User: The target is a DUF2190 family protein: MPFIRDASFDAALGDVNDGTRIDICSQEPTTYAEATSTYTLGNKTGLTVGAPADRSPSGRKVTVPAITDGSVTGTGTATHWALTNGTDTLYATGALASSQGVTSGNTFTLDAIDIGIADAA

The starting binder is a nanobody, with each chain numbered sequentially: EVQLVESGGGLVQAGGSLRLFCAASGFTLSASIMAWLRQAPGKRREWVALILPDDRTHYAKSVKDRFTISRDNAKNTVSLQMNSLKPEDTAIYFCAKIGSSQRGPEDSWGQGTQVTVSS

Predicted starting complex, target first:
Amino acid sequence: MPFIRDASFDAALGDVNDGTRIDICSQEPTTYAEATSTYTLGNKTGLTVGAPADRSPSGRKVTVPAITDGSVTGTGTATHWALTNGTDTLYATGALASSQGVTSGNTFTLDAIDIGIADAA
Amino acid sequence: EVQLVESGGGLVQAGGSLRLFCAASGFTLSASIMAWLRQAPGKRREWVALILPDDRTHYAKSVKDRFTISRDNAKNTVSLQMNSLKPEDTAIYFCAKIGSSQRGPEDSWGQGTQVTVSS
């Protein structure tokens, strides 16, 4: 049995696991307000981020599920995503794999997002 | 491009203290989840401490109450204050940016800094 990973690392990933809202943004937000208001072009709420799990080939992660029905609230070019609790906390951001032009009133999709660190091979 | 450069390692007597620094560039430190990990000879890499964008911190049980992670966003640095050091804390210590990925490489860490605690 490998040396047991300290449960506190999973607790830190569990804080990210508490995220319930993802936004697509016109630029990288650095605050909750930037993520959910200033830069947001759309969102999906009510997310269940998966519990901490092993990352293949190594490391630990949480997974934001794929989004199939996100609501576009502003017209523009989305370049980033942001994970928040929908009230006051920014957990994580990242660049979209490619920028995505969106039009208010439409929907958006996102592939699943892994948040975590991989070991070196 | 993301760059992380660790410094501050060295040789220290058991019971002593050491402060590690991580110079970060190429990304927005204040929006990132940052961590310290370590790898002792012959052992798997293990996490040590983690800091979230809202400055909440988490620690491995083996270092809790002895180590403190902190971040100075103005200086783009992450620090690890290590107190009450023990021989079992001997390892290469790595600063890491926790990655997130839809595509391509997301994880980043530096080359590491050696900490050796003598008995």
């Amino acid at each position: 049995m490998p040396f047991i990973r300290d449960a506190s690392f999973d607790a830190a990933l569990g804080d990210v696991n508490d995220g319930t809202r993802i936004d697509i943004c016109s630029q990288e937000p650095t605050t909750y307000a930037e993520a959910t208001s200033t830069y947001t072009l759309g969102n999906k709420t009510g997310l269940t981020v998966g519990a901490p799990a092993d990352r293949s080939p190594s490391g630990r992660k949480v997974t934001v599920p794929a989004i199939t029905d996100g609501s576009v609230t502003g017209t523009g070019t989305a370049t980033h995503w942001a994970l928040t609790n929908g009230t006051d906390t920014l957990y994580a951001t990242g660049a979209l794999a490619s920028s995505q032009g969106v039009t208010s009133g439409n929907t958006f999709t996102l592939d699943a997002i892994d948040i975590g660190i991989a070991d070196a091979a | 491009e993301v760059q992380l450069v660790e410094s501050g390692g060295g040789l220290v007597q058991a019971g002593g203290s050491l402060r590690l620094f991580c110079a970060a560039s190429g990304f927005t430190l204040s929006a990132s989840i940052m961590a310290w990990l370590r790898q002792a000879p012959g052992k798997r890499r293990e996490w040590v401490a983690l800091i979230l964008p809202d400055d909440r911190t988490h620690y491995a049980k083996s270092v809790k109450d002895r180590f403190t992670i902190s971040r100075d966003n103005a200086k783009n640095t992450v620090s690890l204050q290590m107190n009450s050091l023990k021989p079992e804390d001997t390892a290469i210590y790595f600063c890491a940016k926790i990655g997130s990925s839809q595509r391509g490489p997301e994880d980043s860490w530096g080359q590491g800094t050696q900490v050796t605690v003598s008995s």

Expert: All structures and changes in binding here are computed by a model, not measured.

User: What does T28N do in the binder's CDR1?

Expert: Thr28 hydrogen-bonds to target Glu28. The candidate ranks about level with the starting design, which remains the reference, meaning the best so far. Asn28 bonds instead to the backbone of target Pro29 and rests against Thr30, apparently an even trade of polar contacts.

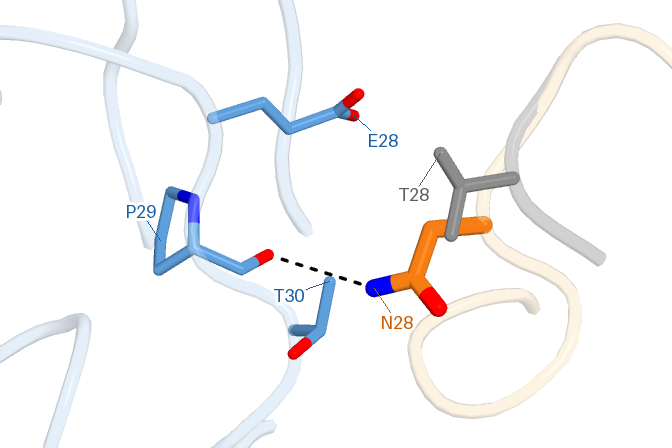
T28N near target Glu28, Pro29 and Thr30, with the old side chain gray, the new one orange and target residues blue. These views use one predicted model apiece and draw its polar contacts as dashes; the text counts only contacts that most of the models share.

User: And I98L in CDR3?

Expert: Ile98 lies against target Ile115, Gly116 and Ile117. Predicted affinity is essentially unchanged. Leucine loses Ile115 but keeps the others, probably preserving enough hydrophobic contact despite its different branching.

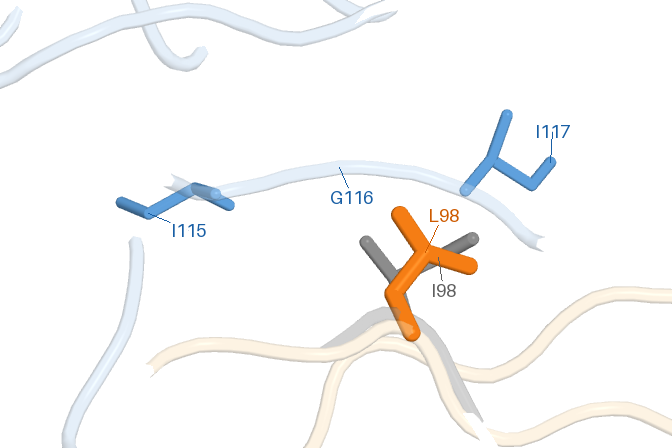
I98L beside target Ile115, Gly116 and Ile117.

User: What about L50D/Y59G in CDR2?

Expert: Leu50 contacts target Phe9 and Ala12, while Tyr59 grazes target Ser8. The pair ranks about the same as the reference. Asp50 only brushes Ala12, and Gly59 has no lasting contact. The contacts do not explain why the lost packing is tolerated.

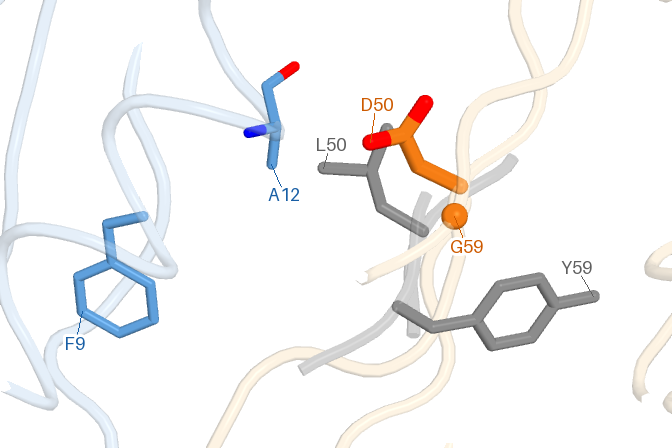
L50D/Y59G with target Phe9 and Ala12.

User: How does D54W fare?

Expert: Asp54, in CDR2, sits against target Thr89. The candidate is predicted to bind about as well as the reference. Tryptophan keeps that contact and reaches target Leu90, but the added bulk seems to bring no net benefit.

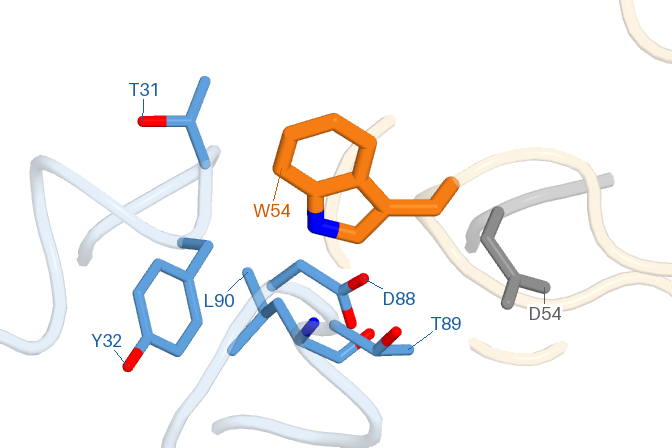
D54W among target Thr31, Tyr32, Asp88, Thr89 and Leu90.

User: What happens with H58F/G99M?

Expert: In CDR2, His58 touches target Ala11, Ala12 and Asp15, hydrogen-bonding to the last. In CDR3, Gly99 forms a backbone-to-backbone hydrogen bond with target Gly116. This candidate is predicted to bind worse, and it cannot be placed reliably on the target. Phenylalanine cannot make histidine's hydrogen bond, and methionine might crowd the paired backbones, so either could be responsible.

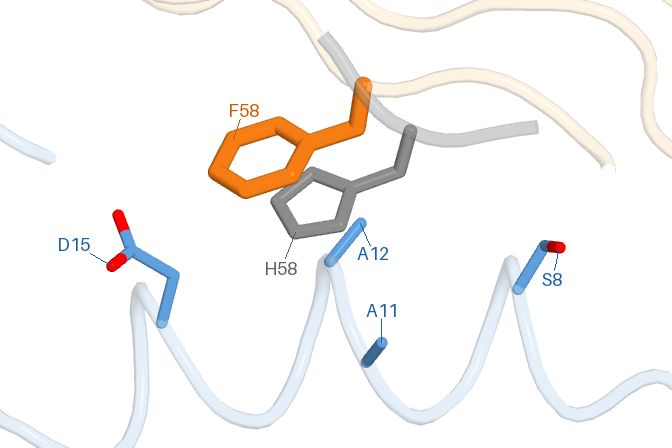
H58F near target Ser8, Ala11, Ala12 and Asp15.

User: And Y59H?

Expert: Tyr59 makes only glancing contact with target Ser8. The ranking hardly moves. His59 hydrogen-bonds to Ser8 through its own backbone, which, together with the earlier glycine, suggests that this side chain matters little.

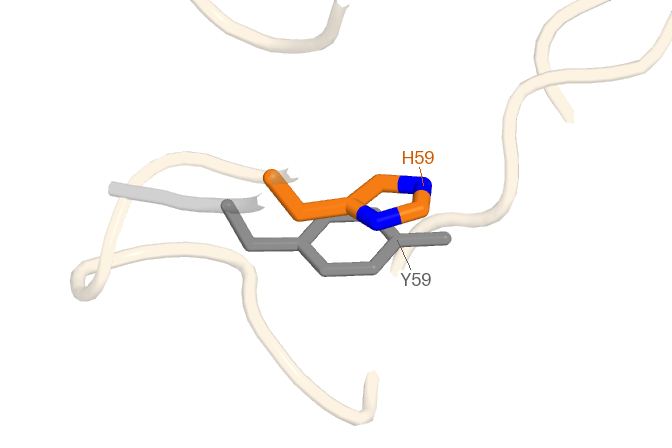
Y59H, with no target residue close enough to be drawn.

User: What does L50F do?

Expert: Leu50 meets Phe9 and Ala12 on a target helix. Predicted affinity stays about the same. Phe50 retains only the Ala12 contact. Since aspartate is also tolerated in a double mutation, this position appears permissive.

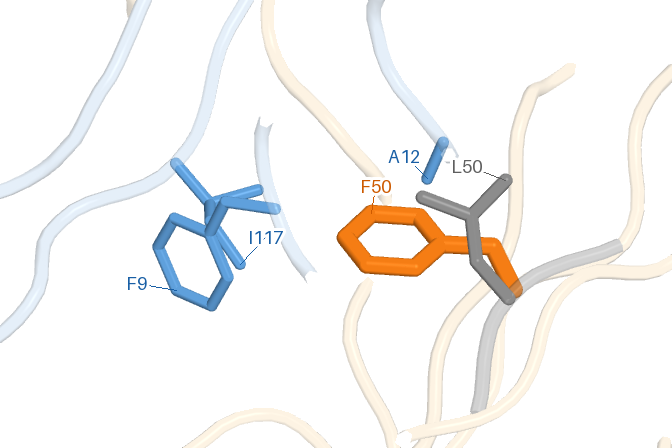
L50F with target Phe9, Ala12 and Ile117.

User: How about S101Y in CDR3?

Expert: The backbone of Ser101 hydrogen-bonds to that of target Asp114. This candidate ranks alongside the reference. Tyr101 keeps the bond, leans against target Arg55 and Asp114, and hydrogen-bonds to Arg55. Binder Trp109 loses contact with target Asp119, which may offset those additions.

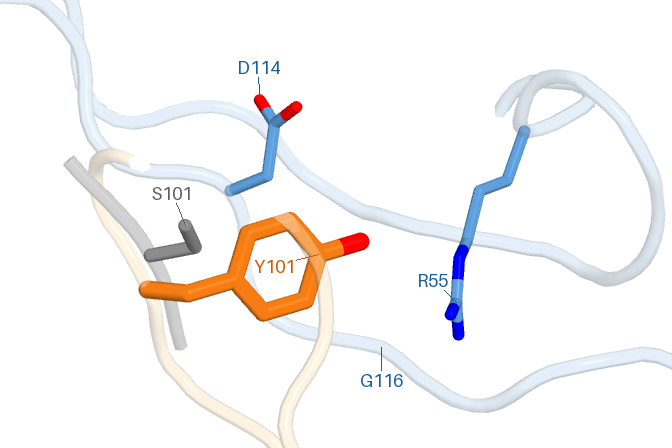
S101Y beside target Arg55, Asp114 and Gly116.

User: What comes of H58K/Q102K?

Expert: His58 lies against the target helix and bonds to its Asp15. Gln102, in CDR3, touches target Ile113 and hydrogen-bonds to the backbone of Asp111. Predicted affinity decreases, and the modelled arrangement is too uncertain to assign new contacts. Lysine may not reproduce either residue's shape and bonding geometry. Both candidates that replace His58 rank lower, but neither isolates it.

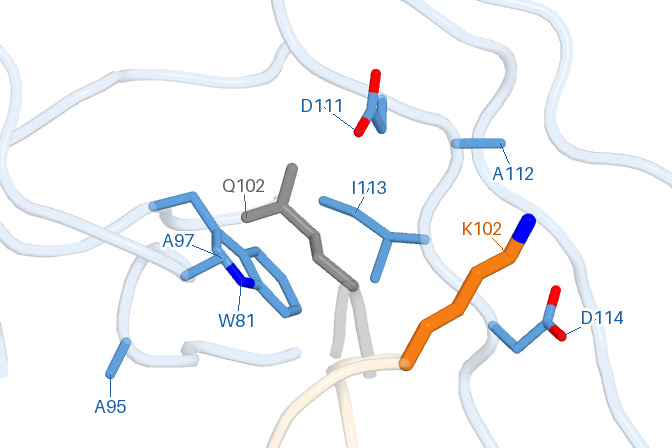
Q102K laid onto the earlier design's pose, near target Ala97, Asp111 and Ile113.

User: And L52F/S101Y?

Expert: Leu52, in CDR2, touches target Asp15, and Ser101 pairs with the backbone of target Asp114. Predicted binding is comparable to the reference, still the starting design. Phe52 shifts to target Val16, while Tyr101 repeats its earlier contacts. As S101Y alone is neutral, L52F looks roughly neutral too.

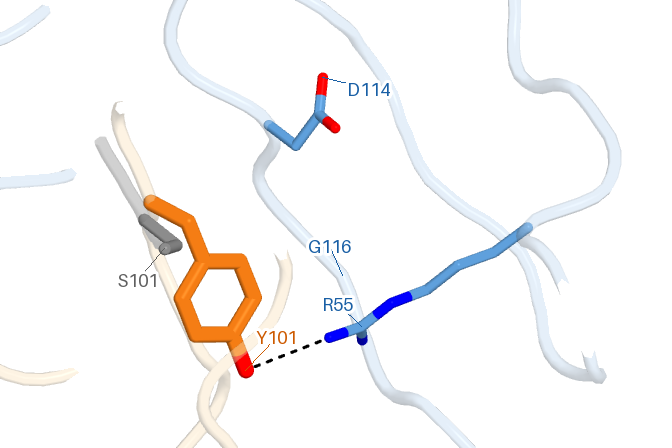
S101Y from the double mutation, with target Arg55, Asp114 and Gly116.

User: What does D54E do?

Expert: Asp54 rests against Thr89 in a target loop. The candidate is predicted to bind far better and becomes the reference. Glu54 touches target Thr31 and hydrogen-bonds to the backbones of Tyr32 and Leu90. Binder Arg56 also gains a bond to the Leu90 backbone, while losing its packing against target Asp15. The extra methylene probably lets the carboxylate reach backbone amides that are too distant for aspartate, and whose hydrogen bonds a tryptophan side chain cannot accept.

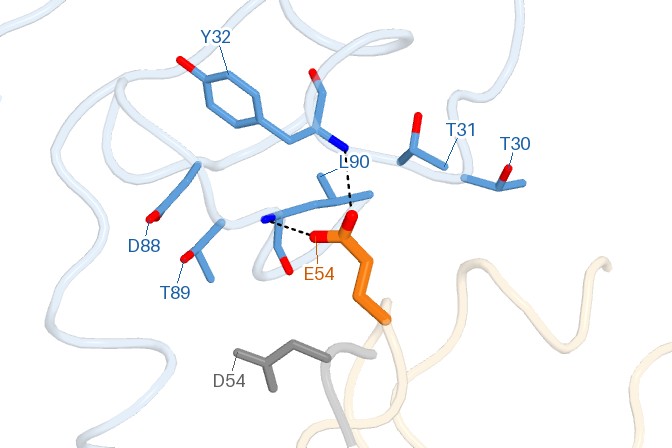
D54E among target Thr31, Tyr32, Thr89 and Leu90.

User: With D54E carried forward, what about A31Q/D107S?

Expert: Ala31, in CDR1, now touches target Glu28 and bonds through its backbone to target Thr93. Asp107, in CDR3, forms a salt bridge with target Arg55, contacts Ile117 and Ala118, and bonds to the Ala118 backbone. The pair ranks lower. Gln31 meets target Pro29 and Thr30, bonding to the latter's backbone, while Ser107 keeps only Ile117. Binder Arg56 also loses its bond to target Leu90. The lost polar contacts are a plausible cause, though the mutations' effects cannot be separated.

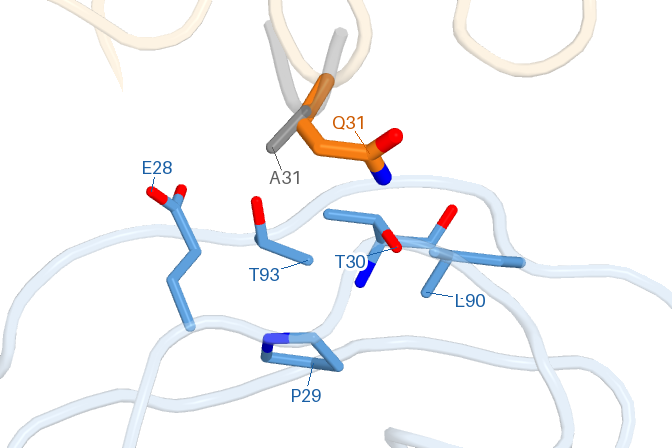
A31Q near target Glu28, Pro29, Thr30 and Thr93.

User: And A31R by itself?

Expert: Ala31 sits against target Glu28, with its backbone bonded to target Thr93. Predicted affinity is far lower. Arg31 makes a salt bridge with Glu28 and touches target Thr30, but the Thr93 bond disappears, as do those from binder Thr28 to target Glu28 and binder Arg56 to target Leu90. A long side chain here seems to disturb more than a salt bridge can repay.

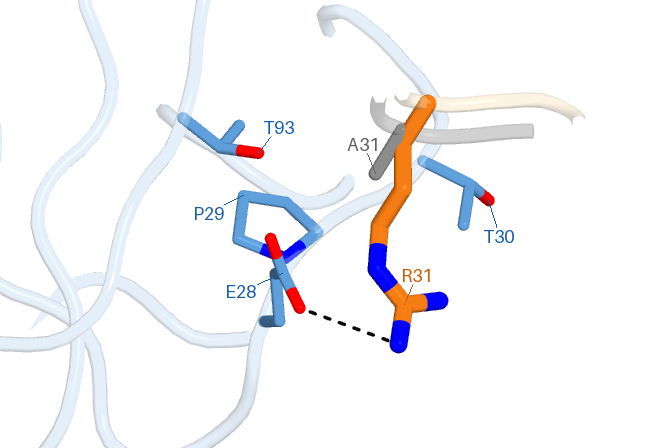
A31R with target Glu28, Pro29, Thr30 and Thr93.

User: How does P53E/I98E fare?

Expert: Pro53, in CDR2, lies against target Leu90 and Tyr91, and Ile98 covers the target strand from Ile115 to Ile117. The pair is predicted to destabilize the complex greatly, and no dependable binding geometry emerges. Burying carboxylates against these largely nonpolar surfaces is probably costly, although either mutation could dominate.

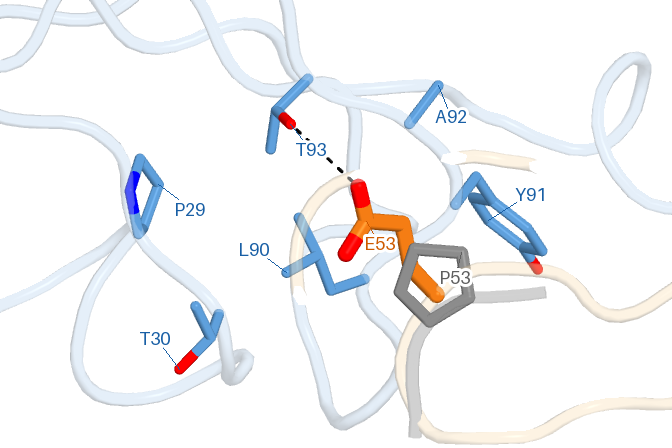
P53E near target Leu90, Tyr91, Ala92 and Thr93.

User: What about S100H in CDR3?

Expert: Ser100 contacts target Trp81 and Ile115 and hydrogen-bonds to the backbone of Thr93. Predicted affinity holds about steady. His100 loses the bond but keeps the packing and adds target Gly94, which may compensate.

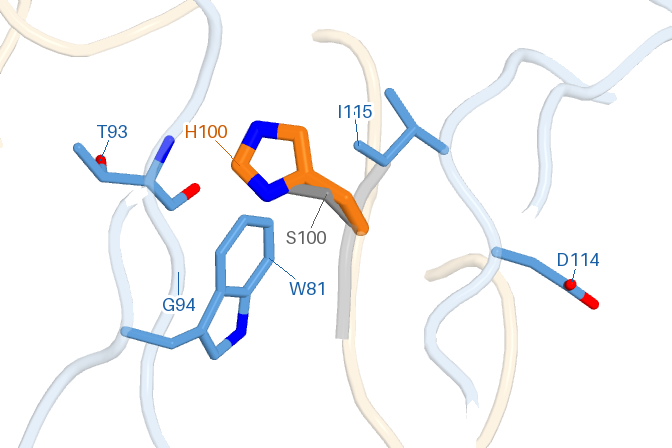
S100H beside target Trp81, Thr93, Gly94 and Ile115.

User: And S30Q/S100A?

Expert: Ser30, in CDR1, touches target Thr30, while Ser100 meets target Trp81, Ile115 and the Thr93 backbone. This candidate ranks higher and becomes the reference. Gln30 keeps its contact with Thr30 and adds a hydrogen bond to it, Ala100 retains only Trp81, and binder Leu37 gains contact with target Ile117. Glutamine's reach may help, or alanine may be easier to bury than serine, but neither mutation is tested alone.

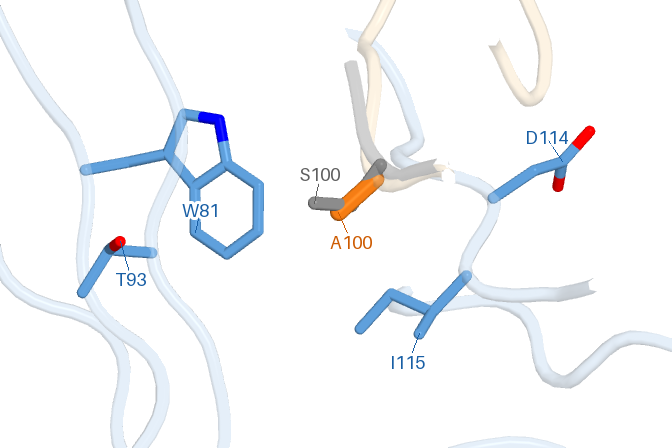
S100A with target Trp81, Thr93, Asp114 and Ile115.

User: On that reference, what does E106D do?

Expert: Glu106, in CDR3, has no persistent contact with the target. Predicted affinity increases, and the mutation is kept. Asp106 has no lasting partner on the target either, so the contacts do not explain the gain.

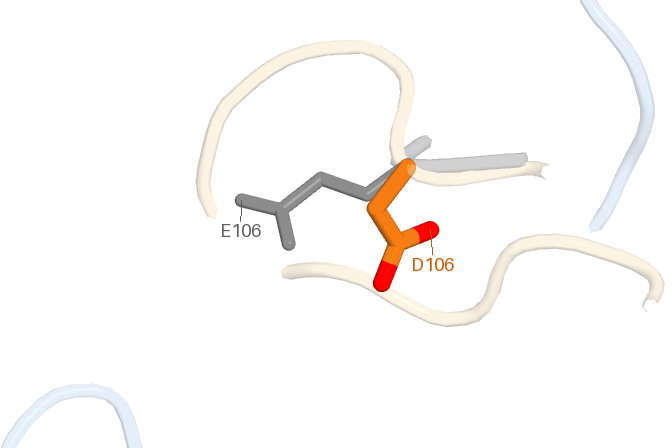
E106D, with no target residue near enough to be shown.

User: Which design ranks highest overall?

Expert: The one carrying S30Q/D54E/S100A/E106D, which is predicted to bind far better than the start and has a confidently modelled interface: EVQLVESGGGLVQAGGSLRLFCAASGFTLQASIMAWLRQAPGKRREWVALILPEDRTHYAKSVKDRFTISRDNAKNTVSLQMNSLKPEDTAIYFCAKIGASQRGPDDSWGQGTQVTVSS

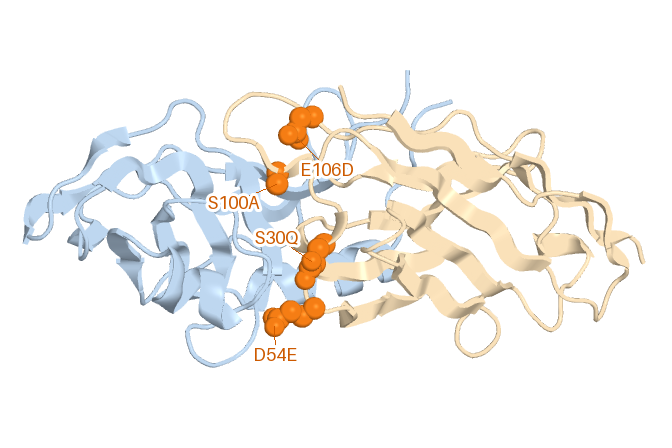
The whole final complex, with the target pale blue, the binder pale orange and side chains that differ from the start as orange spheres.

User: What does this target want from a binder?

Expert: The predictions most clearly favor glutamate at binder position 54, long enough to hydrogen-bond to the target backbone at Leu90. They also favor a small residue at 31, Gln30 and Ala100 as a pair, and aspartate at 106.

Nonpolar side chains carry much of the modelled interface. Binder Leu37, Ile98 and Trp109 gather around target Ile117, binder Trp47 covers target Ser8, Phe9 and Ala12, and binder Pro53 meets target Leu90 and Tyr91. Polar contacts complete it: the backbones of binder Gly99 and Ser101 pair with target Gly116 and Asp114, binder Arg56 and His58 engage target Asp15, and binder Gln102 and Asp107 bond to the target backbone.

The predictions argue against arginine at 31 and, less certainly because the mutations come in pairs, against acidic residues at 53 and 98 or replacing His58, Gly99, Gln102 or Asp107. Larger aromatic side chains at 50, 52, 54 or 101 bring no predicted gain. What they favor is polar groups that reach their partners while leaving the surrounding packing and hydrogen bonds intact.